The target is the very short patch repair endonuclease from Pseudomonadota.

Target sequence: MGMNRSENMRRIRSKNTAPEMAVRRLAHGLGYRYRLHRKDIPGKPDLVFPGRRKVIFIHGCFWHQHPGCREGRPPKSNAAYWLPKLERNIERDKAALAQLAAARWEVLVIWECETKNHEATRQALLDFLGPPHLAGKGQ

Starting minibinder sequence: MSWLTMVLYVANPTRASYEAAIRRIEAMLRELEREARRTDTLEGRVKIAEQRKALQHAKFQLRIKIAEMQ

Modelled complex:
Amino acid sequence: MGMNRSENMRRIRSKNTAPEMAVRRLAHGLGYRYRLHRKDIPGKPDLVFPGRRKVIFIHGCFWHQHPGCREGRPPKSNAAYWLPKLERNIERDKAALAQLAAARWEVLVIWECETKNHEATRQALLDFLGPPHLAGKGQ
Amino acid sequence: MSWLTMVLYVANPTRASYEAAIRRIEAMLRELEREARRTDTLEGRVKIAEQRKALQHAKFQLRIKIAEMQ
Repeated sequence: MGMNRSENMRRIRSKNTAPEMAVRRLAHGLGYRYRLHRKDIPGKPDLVFPGRRKVIFIHGCFWHQHPGCREGRPPKSNAAYWLPKLERNIERDKAALAQLAAARWEVLVIWECETKNHEATRQALLDFLGPPHLAGKGQ
Repeated sequence: MSWLTMVLYVANPTRASYEAAIRRIEAMLRELEREARRTDTLEGRVKIAEQRKALQHAKFQLRIKIAEMQ
């Protein structure tokens, strides 16, 4: 809700449709505690689980070039403008993974097109993070 | 990517076959975690991290396949 340029009257949005919000809601509903975009964590992951030493990236399929995905296809037009930008993103992703590996963080990537499958996403969180910790419930 | 293709391939696509592939991936991830603890070079840790990242996503892909069967 803080993006004033993008959030103006360009389009009608339904609530809670952003891929990041969908994953955050699922993680919260399962009982996980997480931190948002910490500047000291390589790659600025979308979710950080410090006690588990795990991070989750939620990648836009076009910007991060999701293999085998319709929305991740390289652009057919204006390639001189787009291809250098996309290549820089891929290089940043690779560099971030190396830095995270050096610091012993475990990484899960969830692509935005995958977040539409709520049950599979829910199971992927349980698989990756392990059992939720009861301390976050206060009981 | 032939090992990922082999992991995702099942001759009879059943829920049980996909769940067995998930269990195999989980065993592979545990072994890679142990290997990462023993690895003392940055290049080795990065290679293992790439493998673990690919396996985590392959497991998610199998979860998607299971969900699509329902």

All structures and binding outcomes described here come from computation, and none has been measured.

The first design makes L42I, R45M and H57K in the binder's third helix. L42 rests on target A102, R45 lies near the like-charged target R104, and H57 contacts target W111 and hydrogen-bonds to E114. Under this variant, interaction with the target is predicted to be strongly disfavoured. No reliable binding mode emerges. Lysine may be a poor substitute for the histidine ring against W111, but the three effects cannot be separated.

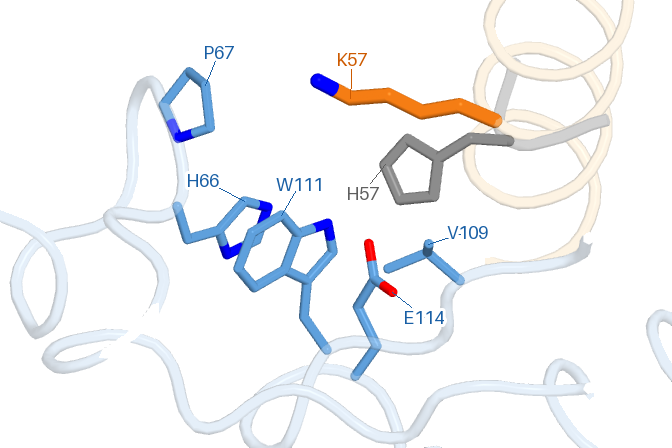
H57K overlaid on the earlier pose near target W111 and E114, with the old side chain gray, the new one orange and target residues blue. In every panel, a dashed line is a polar contact in that particular model; the discussion ignores those that don't recur across predictions.

The next design combines R63L and I64K, further along the same helix. Binder R63 touches target A120 and Q123 and forms a salt bridge with D127, while I64 lies against target E114 and A120. The modelled interface is far worse than that of the running best, still the starting design. The binder finds no dependable placement, plausibly because a charge pair is removed and a nonpolar contact becomes charged.

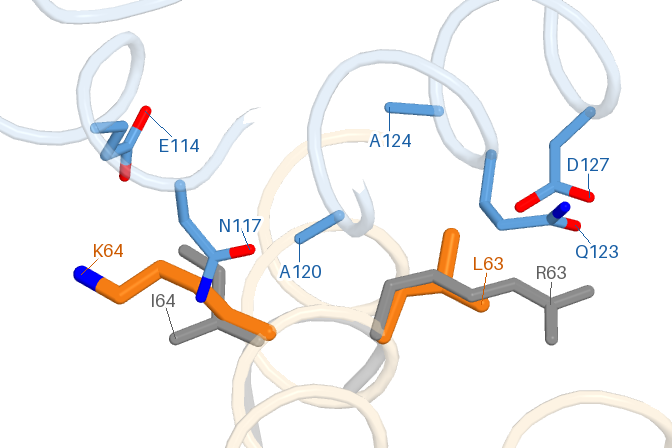
R63L and I64K overlaid on the earlier pose near target E114, A120 and D127.

V46Y, K59R and I64N alter the binder's contacts with target A98, with D127, and with E114 and A120, respectively. Swapped into the running best, they are predicted to impair binding severely. The complex is too uncertain to interpret, although the small, polar asparagine may cover A120 poorly.

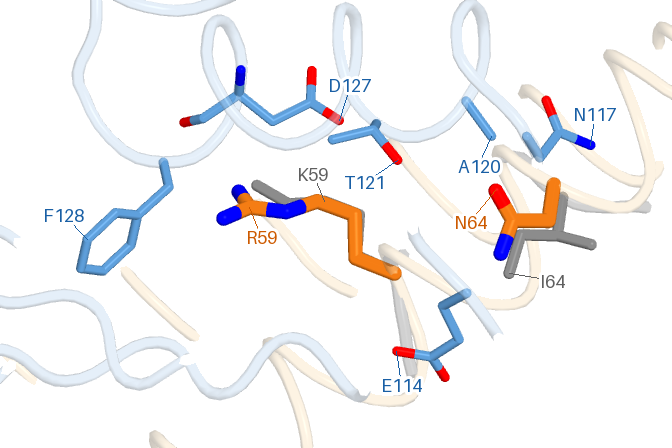
I64N and K59R overlaid on the earlier pose near target E114, A120 and D127.

Another design pairs V46Y with K53M and I64Y. Binder V46 meets target A98, K53 lies across target L97 and V109, and I64 covers target E114 and A120. Once these are adopted, the binder is expected to bind about as before. Y46 adds target L97, M53 adds V107 and Y64 adds N117, while binder F60 loses target I110. Larger side chains evidently fit, but bring no net benefit. The running best is unchanged.

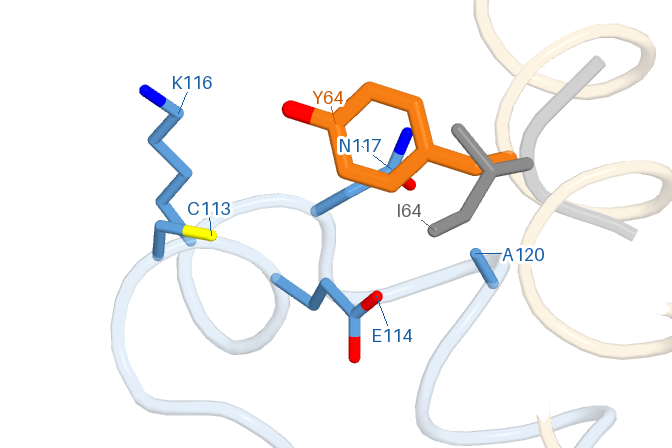
I64Y beside target E114, N117 and A120.

Q56H and I64L replace a binder glutamine that touches target F128 and the isoleucine against target E114 and A120. The prediction is a better binder. H56 keeps F128 and both contacts and hydrogen-bonds to target E106, while L64 extends to N117. Histidine offers a flat ring with polar nitrogens, which probably suits a site shared by an aromatic and an acidic residue, though leucine may also contribute. Both substitutions pass into the running best.

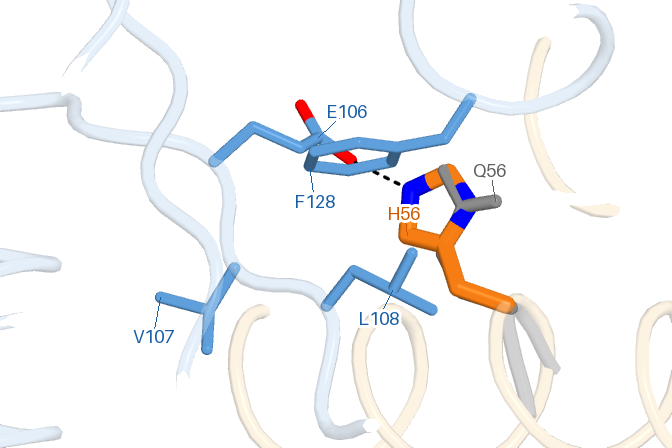
Q56H beside target E106 and F128.

R45Y, R63K and L64F come next. Binder R45 neighbours target R104, R63 touches target Q123 and pairs with D127, and L64 contacts target E114, N117 and A120. This variant gives a large loss in predicted affinity. No trustworthy pose remains. Lysine preserves the charge at 63 but lacks arginine's reach and broad hydrogen-bonding group; either new ring could also be responsible.

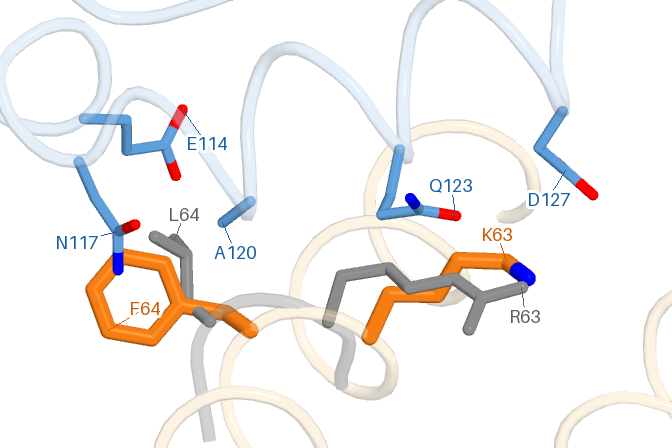
L64F and R63K near target N117, A120 and D127.

K53E is then tried with R63K. Binder K53 now spans target L97, V107 and V109, and R63 bridges to target D127. Under this variant, interaction is predicted to be heavily disfavoured. The binder again lacks a settled position. Glutamate brings a shorter, acidic chain to a nonpolar patch, while the recurrence of R63K suggests that charge alone may be insufficient at 63.

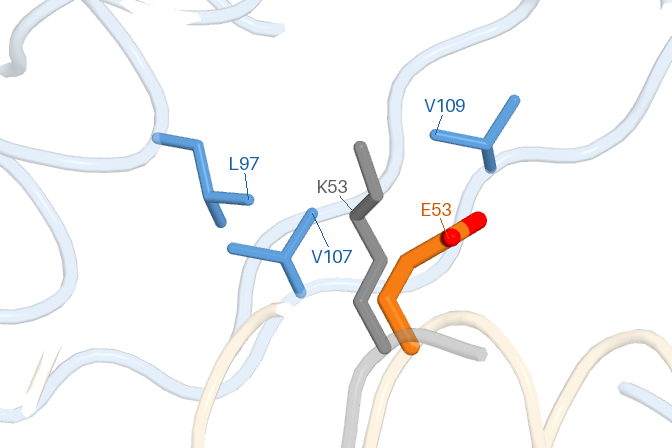
K53E near target L97, V107 and V109.

R45Q and A49V change the binder arginine near target R104 and the alanine resting on target A101. The computed interface is worse than that of the running best. Q45 only grazes target A101 and R104, and V49 adds L97. Removing a like-charge pairing and adding nonpolar contact both look helpful, so the contacts do not explain the decline.

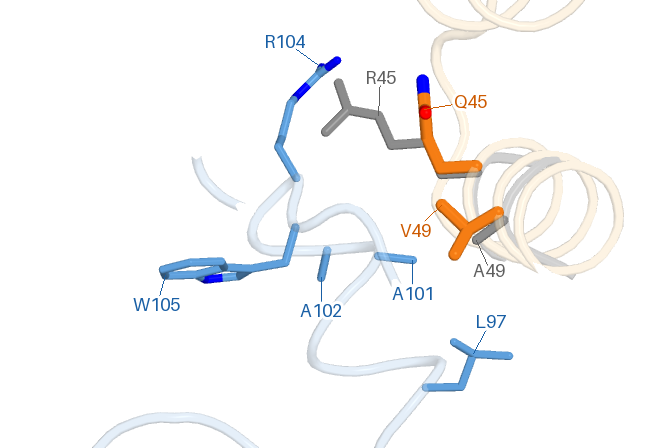
A49V and R45Q near target L97, A101 and R104.

The following design carries R45P, K53L and A67Q. Binder R45 sits by target R104, K53 covers target L97, V107 and V109, and A67 brushes target N117 and A120. Placed in the running best, the changes are predicted to impair binding. L53 adds target L108 and Q67 settles against N117, E119 and A120, but binder L42 loses target A102 and H57 loses its packing against E114. Proline, which cannot donate a backbone hydrogen bond, may distort the helix.

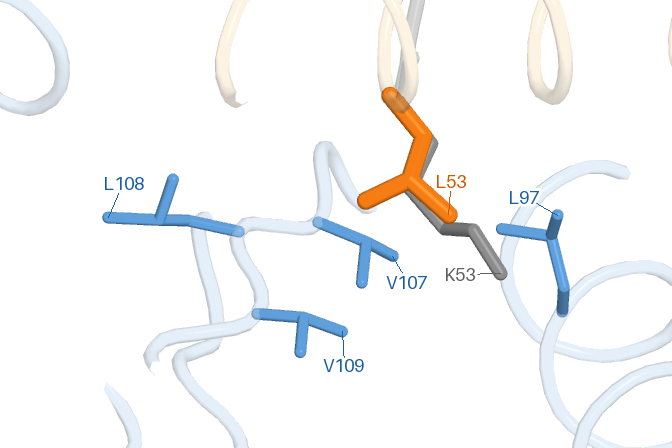
K53L beside target L97, V107, L108 and V109.

R52A and L64V shorten two binder side chains: one salt-bridged to target E106, the other touching target E114, N117 and A120. With both adopted, the binder is expected to bind far more loosely. A52 makes no lasting contact, V64 retains only A120, and binder H56 also loses E106. The short side chains probably weaken two separate anchors at once.

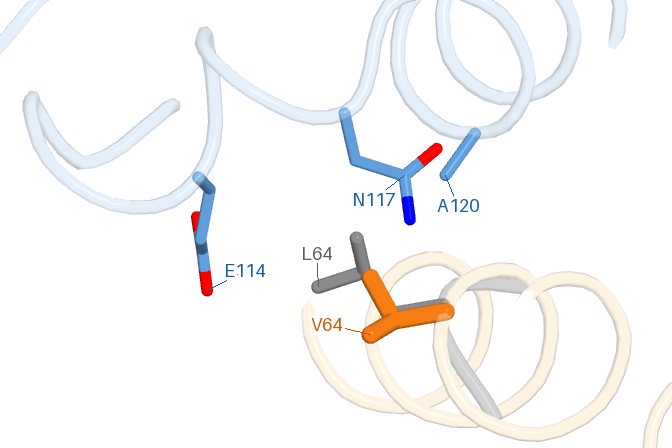
L64V near target E114, N117 and A120.

R45M, K53R and L64M replace the binder residues facing target R104, the L97, V107 and V109 patch, and the E114, N117 and A120 patch, respectively. The prediction is essentially no change in binding. R53 and M64 preserve their predecessors' contacts, and M45 barely reaches the target. Long, flexible chains seem acceptable at 53 and 64, but the running best stays.

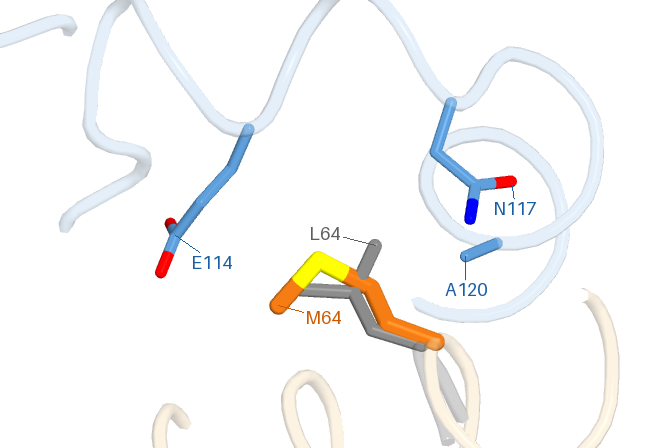
L64M beside target E114, N117 and A120.

K53R next appears with K59R and L64I. Binder K53 covers target L97, V107 and V109, K59 leans on target D127, and L64 meets target E114, N117 and A120. This variant gives a gain in predicted affinity. R59 forms a salt bridge with D127 and a hydrogen bond to its backbone, and binder R63 regains contact with target A120. Since R53 gives up V109 and I64 gives up N117, the firmer hold on D127 is the likeliest cause, though it is not isolated. All three substitutions are carried forward.

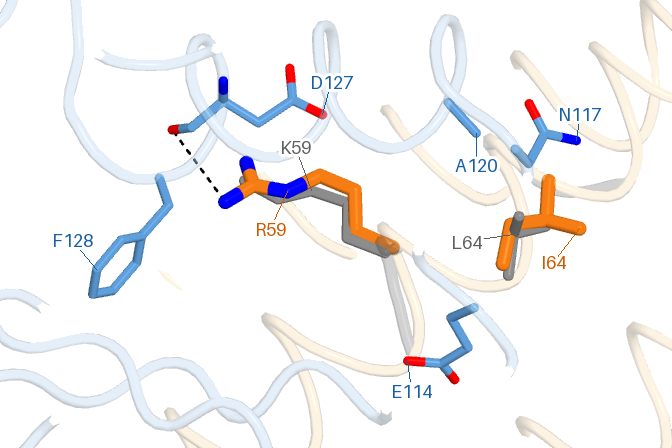
L64I and K59R near target E114, A120 and D127.

R59K, R63L and I64R alter both binder arginines paired with target D127, along with the isoleucine on target E114 and A120. Under this variant, interaction is predicted to be sharply disfavoured. No credible complex results. Giving up both arginines at D127 is a plausible cause, and a charge at 64 may add to it.

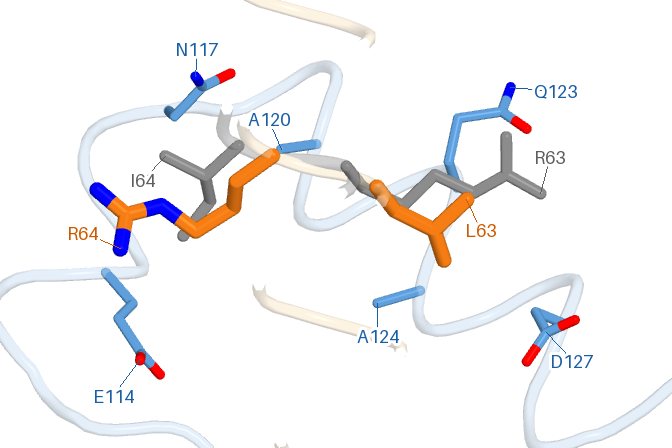
R63L and I64R overlaid on the earlier pose near target E114, A120 and D127.

R52Q, H56F and I64Q are tested together. Binder R52 pairs with target E106, H56 hydrogen-bonds to E106 and touches F128, and I64 lies on target E114 and A120. The modelled interface is worse than that of the running best. Q52 scarcely reaches E106, and F56 keeps the packing but cannot form the hydrogen bond. Q64 gains a hydrogen bond to E114, which apparently does not compensate for leaving E106 without either polar partner.

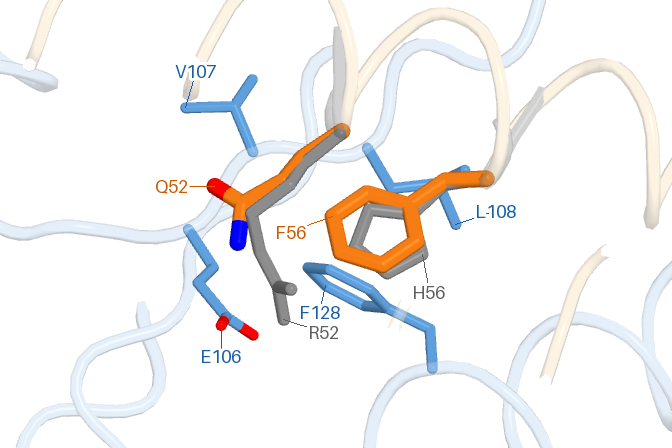
H56F and R52Q beside target E106 and F128.

R59M and I64F replace the binder arginine bonded to target D127 and the isoleucine against target E114 and A120. Swapped in, they are predicted to impair binding greatly. M59 still touches D127 but loses both polar interactions, F64 adds target N117, and binder H56 loses its packing on target E106. Tyrosine was tolerated at 64 earlier, which points more toward the missing arginine than toward ring size.

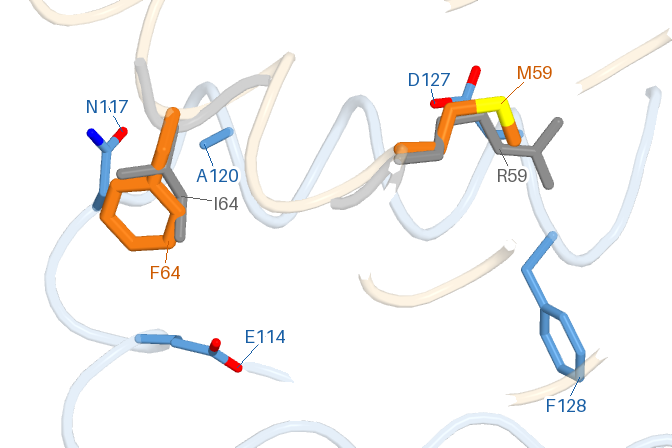
I64F and R59M near target N117, A120 and D127.

L42F, R52Q and R59E change the binder's contact with target A102 and its salt bridges to target E106 and D127. Once they are adopted, the binder is expected to bind much more loosely. Its position cannot be assigned with confidence. Two charge pairs are removed and E59 would likely repel D127, so little can be inferred about F42.

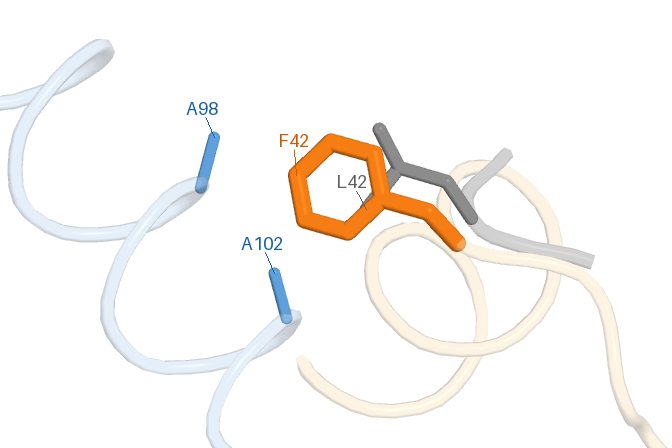
L42F overlaid on the earlier pose near target A98 and A102.

H57Y and R59K replace the binder histidine against target W111 and E114 and the arginine bonded to target D127. The prediction is a worse binder. Y57 keeps those contacts and adds a hydrogen bond to target H66, but K59 merely touches D127, and binder H56 loses target E106. This fits the idea that position 59 needs arginine's bonding geometry as well as its charge.

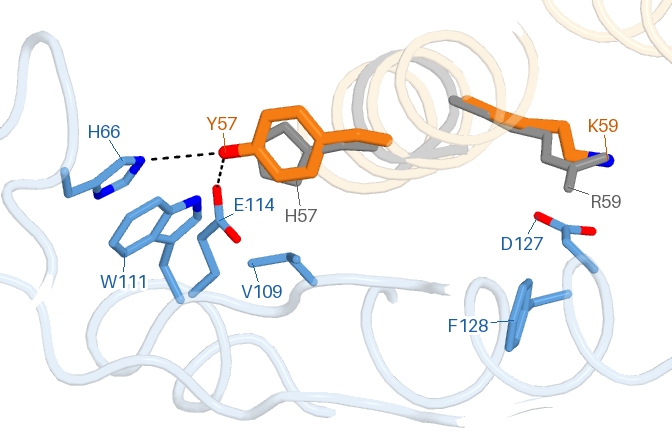
H57Y and R59K near target H66, W111, E114 and D127.

V46I accompanies H56F and I64Q in the next design. Binder V46 rests on target A98, H56 engages target E106 and F128, and I64 covers target E114 and A120. This variant gives approximate parity in predicted affinity, and is not carried forward. I46 keeps A98, F56 loses the hydrogen bond to E106, and Q64 gains one to E114. The same F56 and Q64 fared worse alongside R52Q, suggesting that the R52 salt bridge matters, although V46I also distinguishes the two designs.

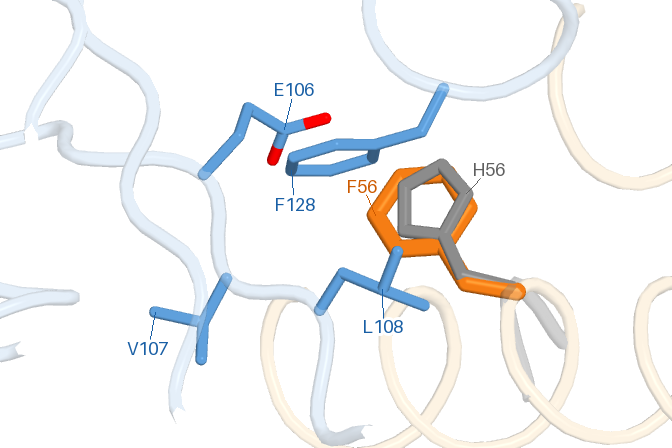
H56F beside target E106 and F128.

The best design overall is the one produced by K53R, K59R and L64I. It differs from the start by K53R, Q56H and K59R, with isoleucine restored at 64. It is predicted to bind far better than the starting design, through a confidently modelled interface.

Final sequence: MSWLTMVLYVANPTRASYEAAIRRIEAMLRELEREARRTDTLEGRVKIAEQRRALHHARFQLRIKIAEMQ

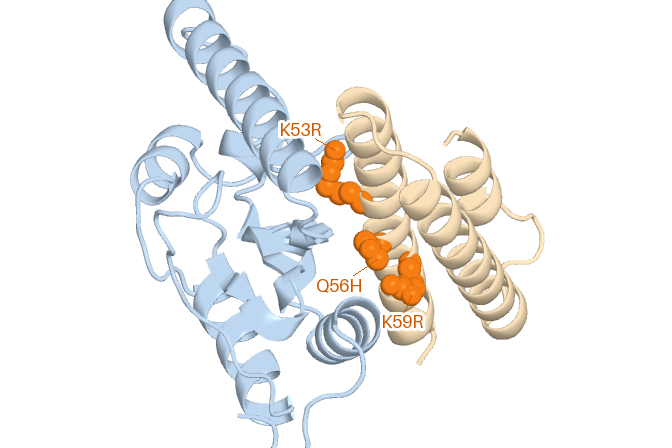
The final complex, with the target pale blue, the binder pale orange and the side chains that differ from the start as orange spheres.

The predictions favour a binder whose third helix anchors the target's acidic residues: arginines at 59 and 63 for target D127, arginine at 52 for target E106, and histidine at 57 against target W111 and E114. Binder position 56 suits a ring between target E106 and F128, with histidine adding a hydrogen bond and phenylalanine tolerated in one combination. Binder F60 lies against target I110, E114, A120, T121 and A124, but is never varied.

Binder position 53 accepts long chains (arginine, lysine or methionine) over target L97 and V107. Position 64 accepts isoleucine, leucine, methionine, tyrosine or glutamine over target E114 and A120. The predictions argue against replacing the three anchoring arginines, even with lysine at 59 or 63, and against acidic residues at 53 or 59, short or basic residues at 64, and proline within the helix. Because substitutions always come in groups, these preferences remain inferences. Throughout, preserving the salt bridges appears to matter more than adding contacts or removing the like-charge pairing of binder R45 with target R104.